Supplementary Note: Sequence changes in a 92-residue minibinder against a Duganella HPt domain-containing protein

A single histidine stands out on the target surface considered here, where most of the neighbouring side chains are aliphatic. The target is an HPt domain-containing protein from Duganella; HPt domains relay phosphoryl groups in bacterial signalling. All structures and binding effects below are computed, and none has been measured.

Target sequence: MSTAIYQAIDPAVLMRLAGDRSTFRVLAQTFMEHAPELFRQLVSALQRGDYAAIGRLSHSLKGMTTLVGADRLTAQLQALEVAARSQQPAETPELGRLFMQVLTEVTASVEDDSIAA

The histidine is H34. Around it lie the greasy residues V13, L14, L17, V26, L27, F31, M64 and L67, the small residues A18 and G63, and a few polar or charged ones, notably R16, D20, T30 and E33. A binder for this surface therefore needs mostly greasy side chains, with polar groups placed where they can be answered.

Starting minibinder: SVREILAAADSDDYEGFEILENFFLPRAPDSEREPLKKLLERMKEAFYEIFKNKDDGDFEEAVKKMTEEERKELDRIFAMFDLLLLRFEKLQ

The predicted pose of the binder on its target:
Amino acid sequence: MSTAIYQAIDPAVLMRLAGDRSTFRVLAQTFMEHAPELFRQLVSALQRGDYAAIGRLSHSLKGMTTLVGADRLTAQLQALEVAARSQQPAETPELGRLFMQVLTEVTASVEDDSIAA
Amino acid sequence: SVREILAAADSDDYEGFEILENFFLPRAPDSEREPLKKLLERMKEAFYEIFKNKDDGDFEEAVKKMTEEERKELDRIFAMFDLLLLRFEKLQ
Repeated sequence: MSTAIYQAIDPAVLMRLAGDRSTFRVLAQTFMEHAPELFRQLVSALQRGDYAAIGRLSHSLKGMTTLVGADRLTAQLQALEVAARSQQPAETPELGRLFMQVLTEVTASVEDDSIAA
Repeated sequence: SVREILAAADSDDYEGFEILENFFLPRAPDSEREPLKKLLERMKEAFYEIFKNKDDGDFEEAVKKMTEEERKELDRIFAMFDLLLLRFEKLQ
């Protein structure tokens, strides 16, 4: 049994959807290219209390995090989206740390030839 | 945007996939083209499988009849579609 490298994501989720390693790498790289900017925009919206933007950005980023099996981050984004619809804040403990952990693990998964569906 | 095209294509089940296949896919790097084509075919088959036994020609009614598992699968297909759109838009 190989060691559990992935604590914040489940790369088998994306691998099942991708169907092969070449496609997996393309999709994981696309996540790496776009998720950080979405996250920065979400943080900015949180700082401004802009609930419309919080809702849109949480929803968009949640789609991406679902694909990489990032269940804990996906749950926090869902809570933000739901709260934003009612113009309410939500508690998102360690959102930034969790996002960076997800990003780190997705990055590692690009070079991990052992991932199987 | 391409997302607006997809929203309009709710009444035309495969128009979004045709745009990806006919316009964006030929512009992908050679090494990615065949894997992405296979992915799009799997996505179309999964999409068809969800809807083939539901009310024909009425997407809104078909969505109402979906099981929770089918809805989760549809959400994953749309999320994957969005991710591919981001990839292909960058390649343009």

This starting design is the first baseline, and it has no reliably modelled position on the target. Each mutant below is compared with the current baseline and replaces it only if binding is predicted to improve. Residues are the binder's unless assigned to the target.

1. The first mutant carries L36->M + M80->I + L83->I, and it is expected to hurt binding. L36 sits in helix 3, M80 and L83 in helix 5. All three substitutions exchange one greasy side chain for another, so shape changes while polarity hardly does. Neither the baseline nor the mutant settles into a trustworthy arrangement on the target, so no contact explains the result. The starting design remains the baseline.

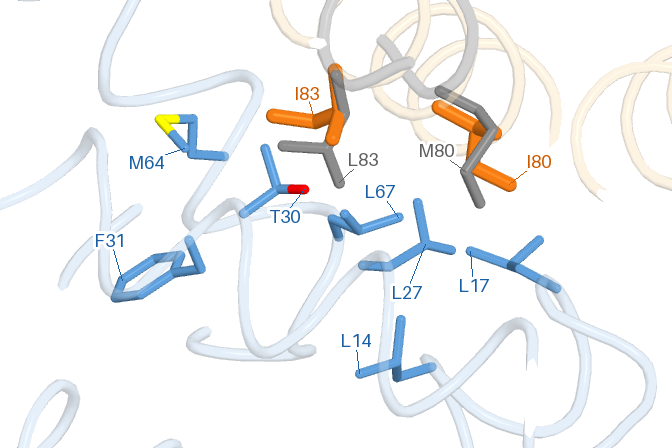
Close-up of L83->I and M80->I, with the old side chains gray, the new ones orange and target residues L14, L17, L27, T30, F31, M64 and L67 blue. The close-ups each come from a single predicted structure, whose polar contacts are dashed; the discussion ignores those that don't recur across predictions.

2. L39->F + R76->V is predicted to impair binding. In helix 3, L39->F replaces an aliphatic side chain with a larger aromatic one; in helix 5, R76->V removes a positive charge and leaves a short greasy group. The target partners of both residues are undetermined before and after the change. Because the two substitutions arrive together, the harm cannot be assigned to either, and the baseline is kept.

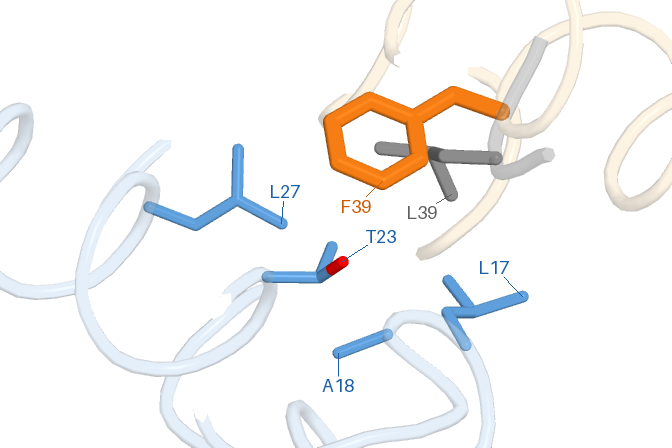
Close-up of L39->F with target residues L17, A18, T23 and L27.

3. With P35->N + A79->V, binding is again expected to be hurt. P35, in helix 3, gives way to a polar amide, while A79, in helix 5, gains a bulkier greasy side chain. One substitution adds polarity and the other adds size, but without a dependable interface model there is no way to tell which matters. The starting design stays in place.

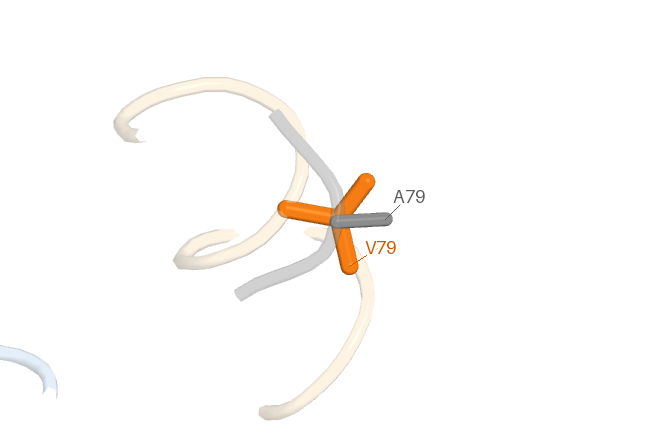
Close-up of A79->V, with the old binder laid onto the new pose; no target residue is close enough to be drawn.

4. R42->L + L83->F + R87->Y is predicted to impair binding. Two positive charges disappear, one from helix 3 at R42 and one from helix 5 at R87, and L83 becomes aromatic. The loss of both charges may contribute, since the target surface includes acidic groups such as E33, but this is only an inference: no contacts can be read reliably for either design. The baseline does not change.

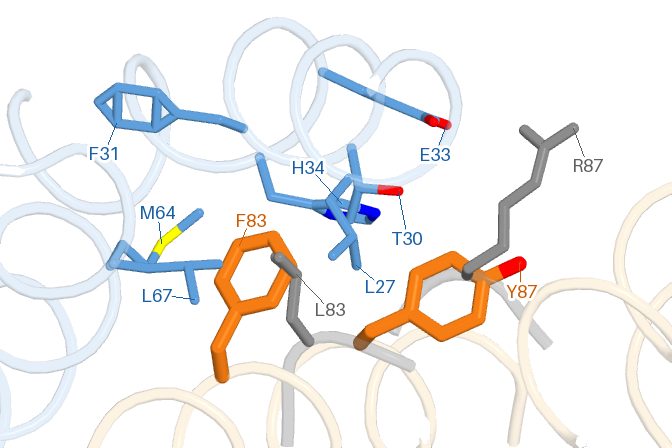
Close-up of L83->F and R87->Y with target residues L27, T30, F31, E33, H34, M64 and L67.

5. The mutant P35->A + R76->K + A79->K is expected to hurt binding. P35->A trims helix 3. In helix 5, R76->K retains a positive charge, whereas A79->K introduces a new one on a long side chain. That added charge may suit a largely greasy surface poorly, although the three effects are not separated and the models give no settled contacts to test the idea. The mutant is set aside.

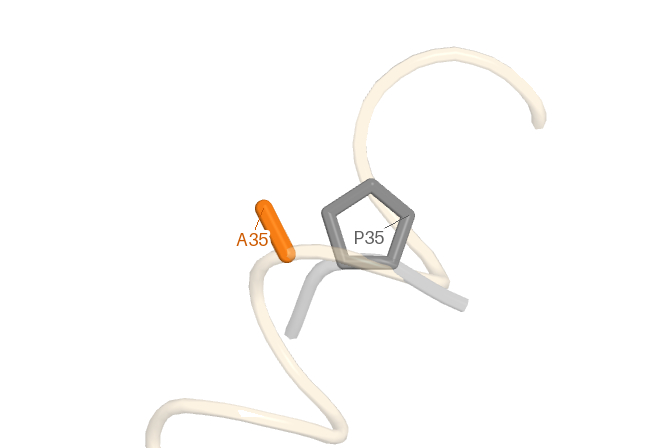
Close-up of P35->A, with the old binder laid onto the new pose; no target residue is close enough to be drawn.

6. M80->F + L84->F + K90->A is likewise predicted to impair binding. Two helix 5 residues become bulky aromatics, and K90, in a loop, loses its charge and most of its length. The extra aromatic bulk might be hard to accommodate, but neither version has a confidently placed interface, and the removal of the lysine is an equally open explanation. The starting design is still the baseline.

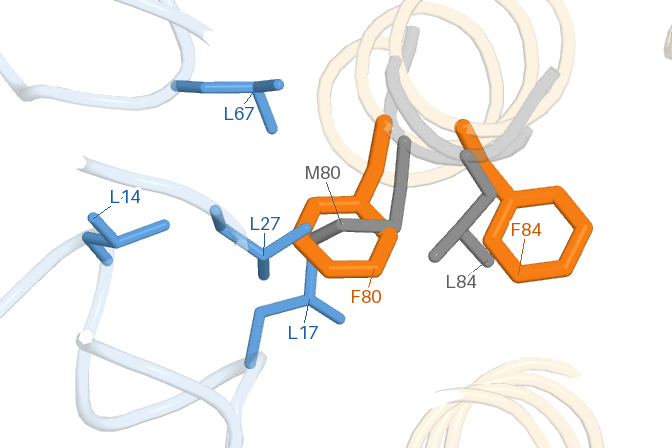
Close-up of M80->F and L84->F with target residues L14, L17, L27 and L67.

7. For E32->Y + L86->R, the expected effect is also to hurt binding. E32, in a loop, exchanges a negative charge for an aromatic ring; L86, in helix 5, exchanges a greasy side chain for a long, positively charged one. A charge in place of leucine is a plausible liability against a greasy surface, but the contacts of both residues remain unresolved and the pair is not separated. Neither substitution is carried forward.

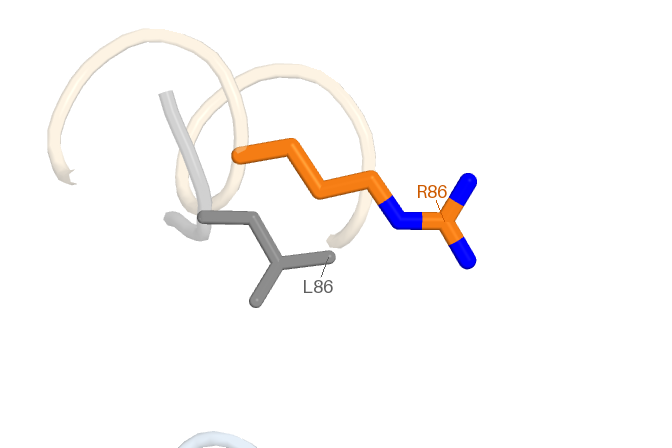
Close-up of L86->R, with the old binder laid onto the new pose; no target residue is close enough to be drawn.

8. E32->L + L36->D + M80->L is predicted to impair binding. Here E32 loses its charge in the loop while L36 gains one in helix 3, and M80 in helix 5 stays greasy with a different shape. Burying or crowding the new aspartate among greasy groups would be unfavorable, yet whether L36 is in such a setting is not established by the models. The mutant is dropped.

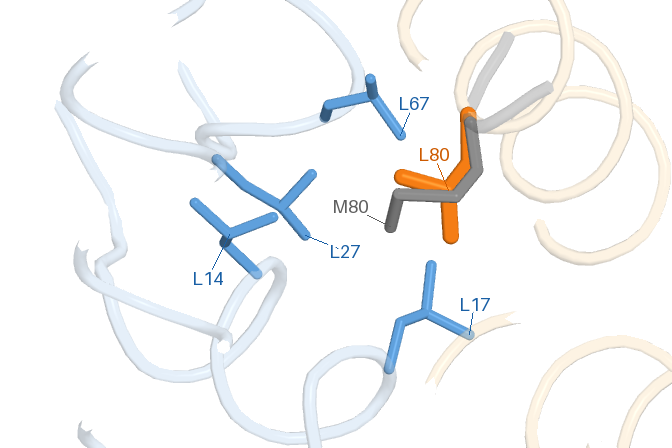
Close-up of M80->L with target residues L14, L17, L27 and L67.

9. K72->E + A79->S is predicted to leave binding about where it was. Both residues are in helix 5: the first substitution reverses a charge, and the second adds a small hydroxyl group. Neither design yields a dependable position on the target, so the near-neutral result could reflect two small effects or two that cancel. With no predicted gain, the baseline is retained.

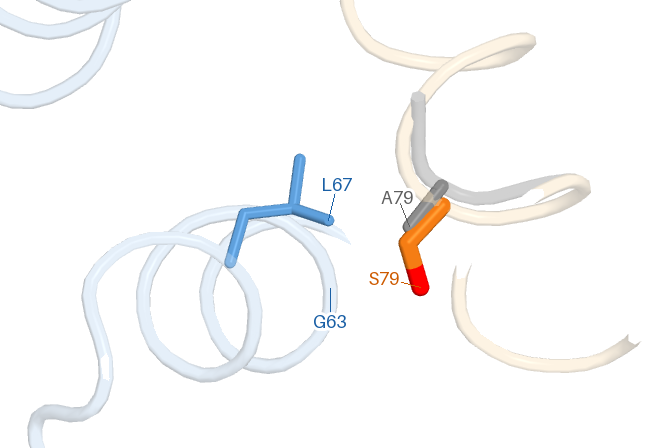
Close-up of A79->S with target residues G63 and L67.

10. L83->I + L86->F + R87->Q is expected to hurt binding. Within a short stretch of helix 5, one leucine changes shape, another becomes a larger aromatic, and an arginine gives up its charge for a neutral amide. Any of these could be responsible, and the lack of a trustworthy interface before or after leaves the question open. The starting design continues as the baseline.

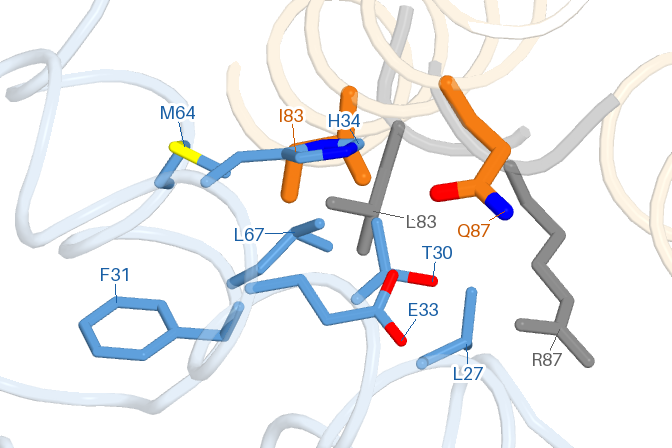
Close-up of L83->I and R87->Q with target residues L27, T30, F31, E33, H34, M64 and L67.

11. L39->M, made alone, is predicted to impair binding. The helix 3 residue stays greasy, but the branched leucine becomes a longer, more flexible methionine. Since nothing else changes, the predicted loss belongs to this substitution. Shape rather than polarity is the likelier cause, though no resolved contact confirms it. L39 is kept in the baseline.

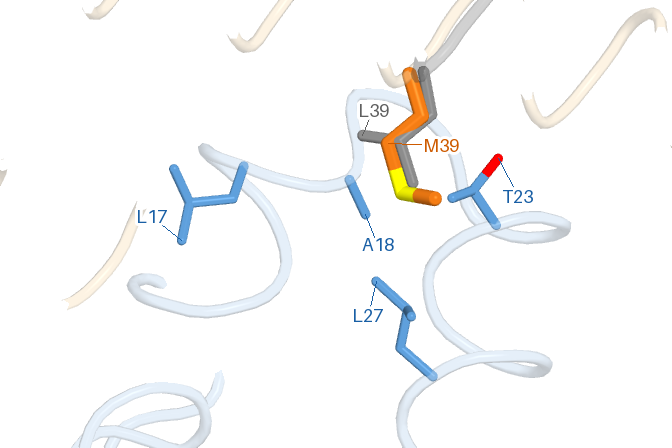
Close-up of L39->M with target residues L17, A18, T23 and L27.

12. R76->L, also made alone, is predicted to improve binding by a large margin and becomes the new baseline. In helix 5, a long charged side chain gives way to a greasy one. R76 had no reliably modelled partners; L76 now rests against target residues L17, T66 and L67 in a confident interface. A greasy side chain probably suits L17 and L67 better than a charged one. The earlier valine at this position does not contradict this, because it was tested only together with L39->F.

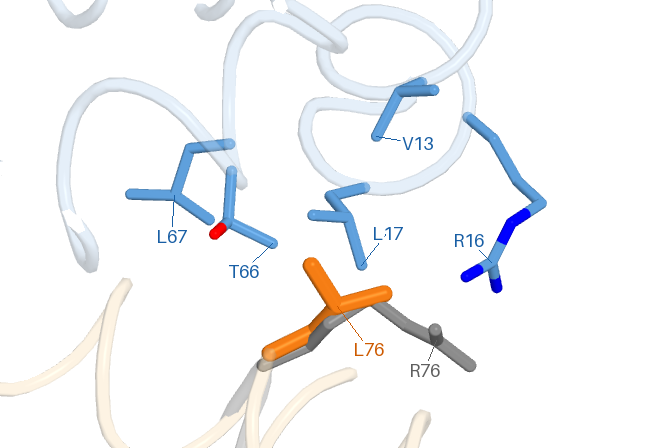
Close-up of R76->L with target residues V13, R16, L17, T66 and L67.

13. R42->Y + A79->S + L86->F is expected to hurt binding severely. In the baseline, the R42 side chain hydrogen-bonds to the backbone of target L17 and A18, A79 lies against G63 and L67, and L86 sits against H34. In the mutant, the confident interface disappears, and these contacts go with it. Tyrosine's lack of arginine's positive charge and its different shape may cost the helix 3 hydrogen bonds, but the three substitutions cannot be ranked. The baseline with L76 stands.

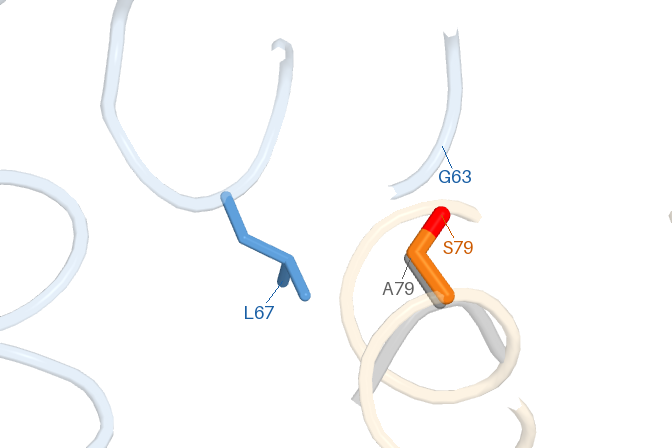
Close-up of A79->S with target residues G63 and L67.

14. E4->D + F51->T is predicted to improve binding, and both substitutions enter the baseline. E4, in helix 1, keeps its negative charge on a shorter side chain; F51, in helix 3, exchanges an aromatic ring for a small polar group. Neither position has a lasting contact with the target before or after. The one new contact is K90 against target E33, an oppositely charged neighbor, but it does not show how the substitutions themselves act. The gain is therefore largely unexplained.

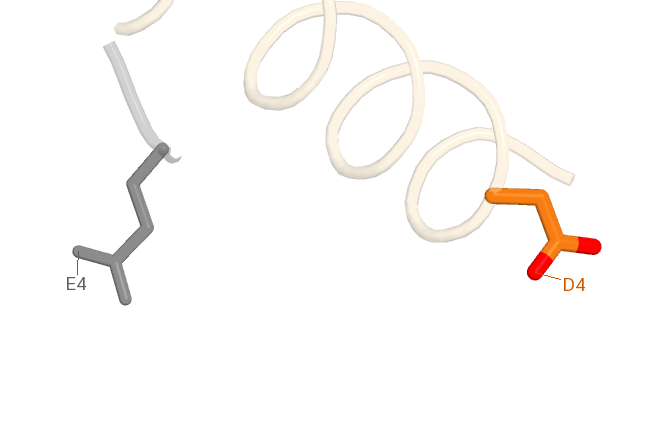
Close-up of E4->D, with the old binder laid onto the new pose; no target residue is close enough to be drawn.

15. R33->K + P35->M + M43->L is predicted to improve binding again, and this mutant becomes the baseline. P35, in helix 3, only grazes target D20, S22 and T23; M35 settles against T23 and V26, where its longer greasy side chain probably offers more to V26. K33 and L43 have no lasting target contact, as before. Elsewhere, L39 gains L27, and R42 gains a hydrogen bond to the backbone of R16 and contact with A18 while losing its bond to the A18 backbone. E32 leaves V26 and K90 leaves E33. Methionine is the most visible change, but the gain belongs to the set.

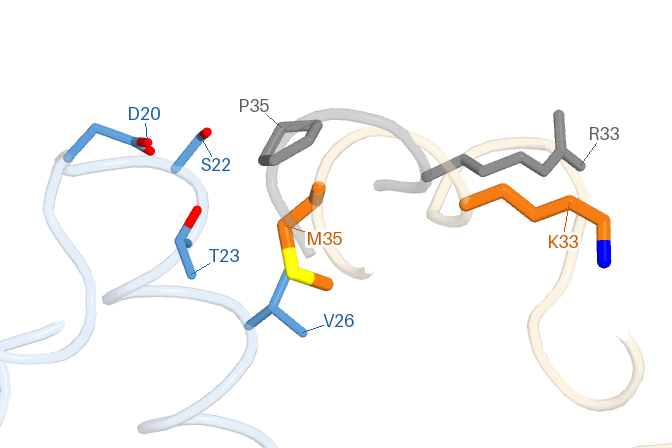
Close-up of P35->M and R33->K with target residues D20, S22, T23 and V26.

16. A46->K + A79->N is predicted to make little difference to binding. In helix 3, A46 has no lasting target contact; K46 reaches L17 but brings its positive charge close to target R16. That repulsion may offset the added contact. In helix 5, N79 stays against G63 and L67, just as A79 does. L39 also gains T23, while R42 loses A18. The baseline is left unchanged.

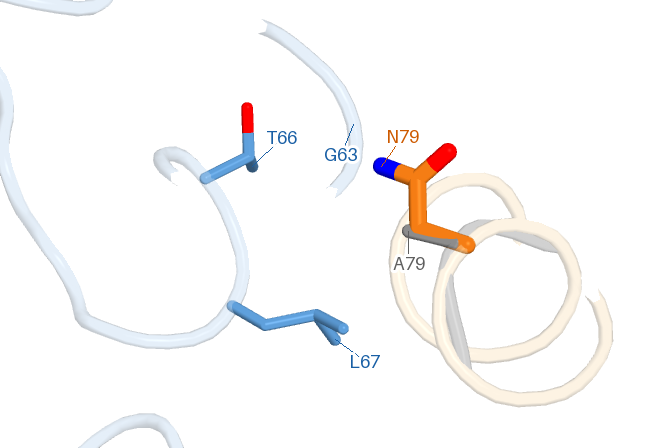
Close-up of A79->N with target residues G63, T66 and L67.

The best design overall is the baseline set by mutant 15, which combines R76->L, E4->D, F51->T, R33->K, P35->M and M43->L. Its binding is predicted to be far better than that of the starting design.

Final minibinder: SVRDILAAADSDDYEGFEILENFFLPRAPDSEKEMLKKLLERLKEAFYEITKNKDDGDFEEAVKKMTEEERKELDLIFAMFDLLLLRFEKLQ

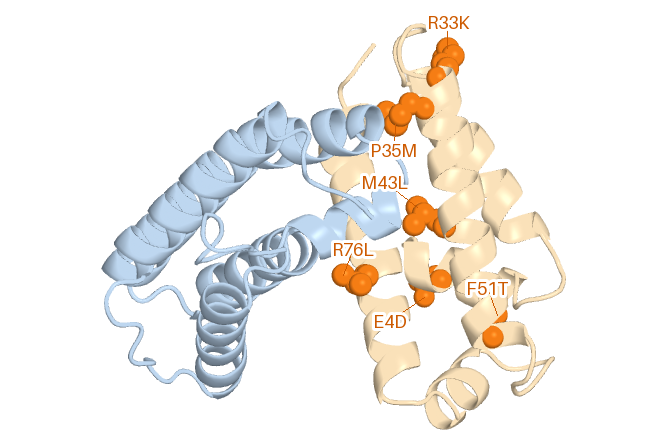
The whole final complex, with the target pale blue, the binder pale orange and the side chains that differ from the start shown as orange spheres.

What this target wants from a binder, as far as the predictions show, is a greasy helix 5 framed by a few well-placed polar contacts. L76, M80 and L83 cover the surface formed by target V13, L17, L27, T30, M64, T66 and L67. Position 76 offers the clearest lesson: leucine is strongly favored over arginine. At 80 and 83, the predictions favor keeping methionine and leucine, although every alternative was tested in combination. A79 fits beside G63 and L67; valine and lysine appear only in losing sets, while serine and asparagine give mixed or neutral results, so a small side chain is a cautious choice.

In helix 3, L39 meets L27 and is favored over methionine in a direct comparison. M35 suits T23 and V26, with its benefit still tied to its companions. The predictions also favor retaining R42, which hydrogen-bonds to the backbone of R16 and L17.

Charge works best where the target answers it: E73 pairs with R16, and R87 pairs with E33 while also hydrogen-bonding to T30. L86 lies against H34 and M64, and its own backbone hydrogen-bonds to H34; arginine and phenylalanine there occur only in losing combinations. The predictions advise against placing a positive charge near R16 without a compensating gain, or giving up the arginines at 42 and 87 lightly.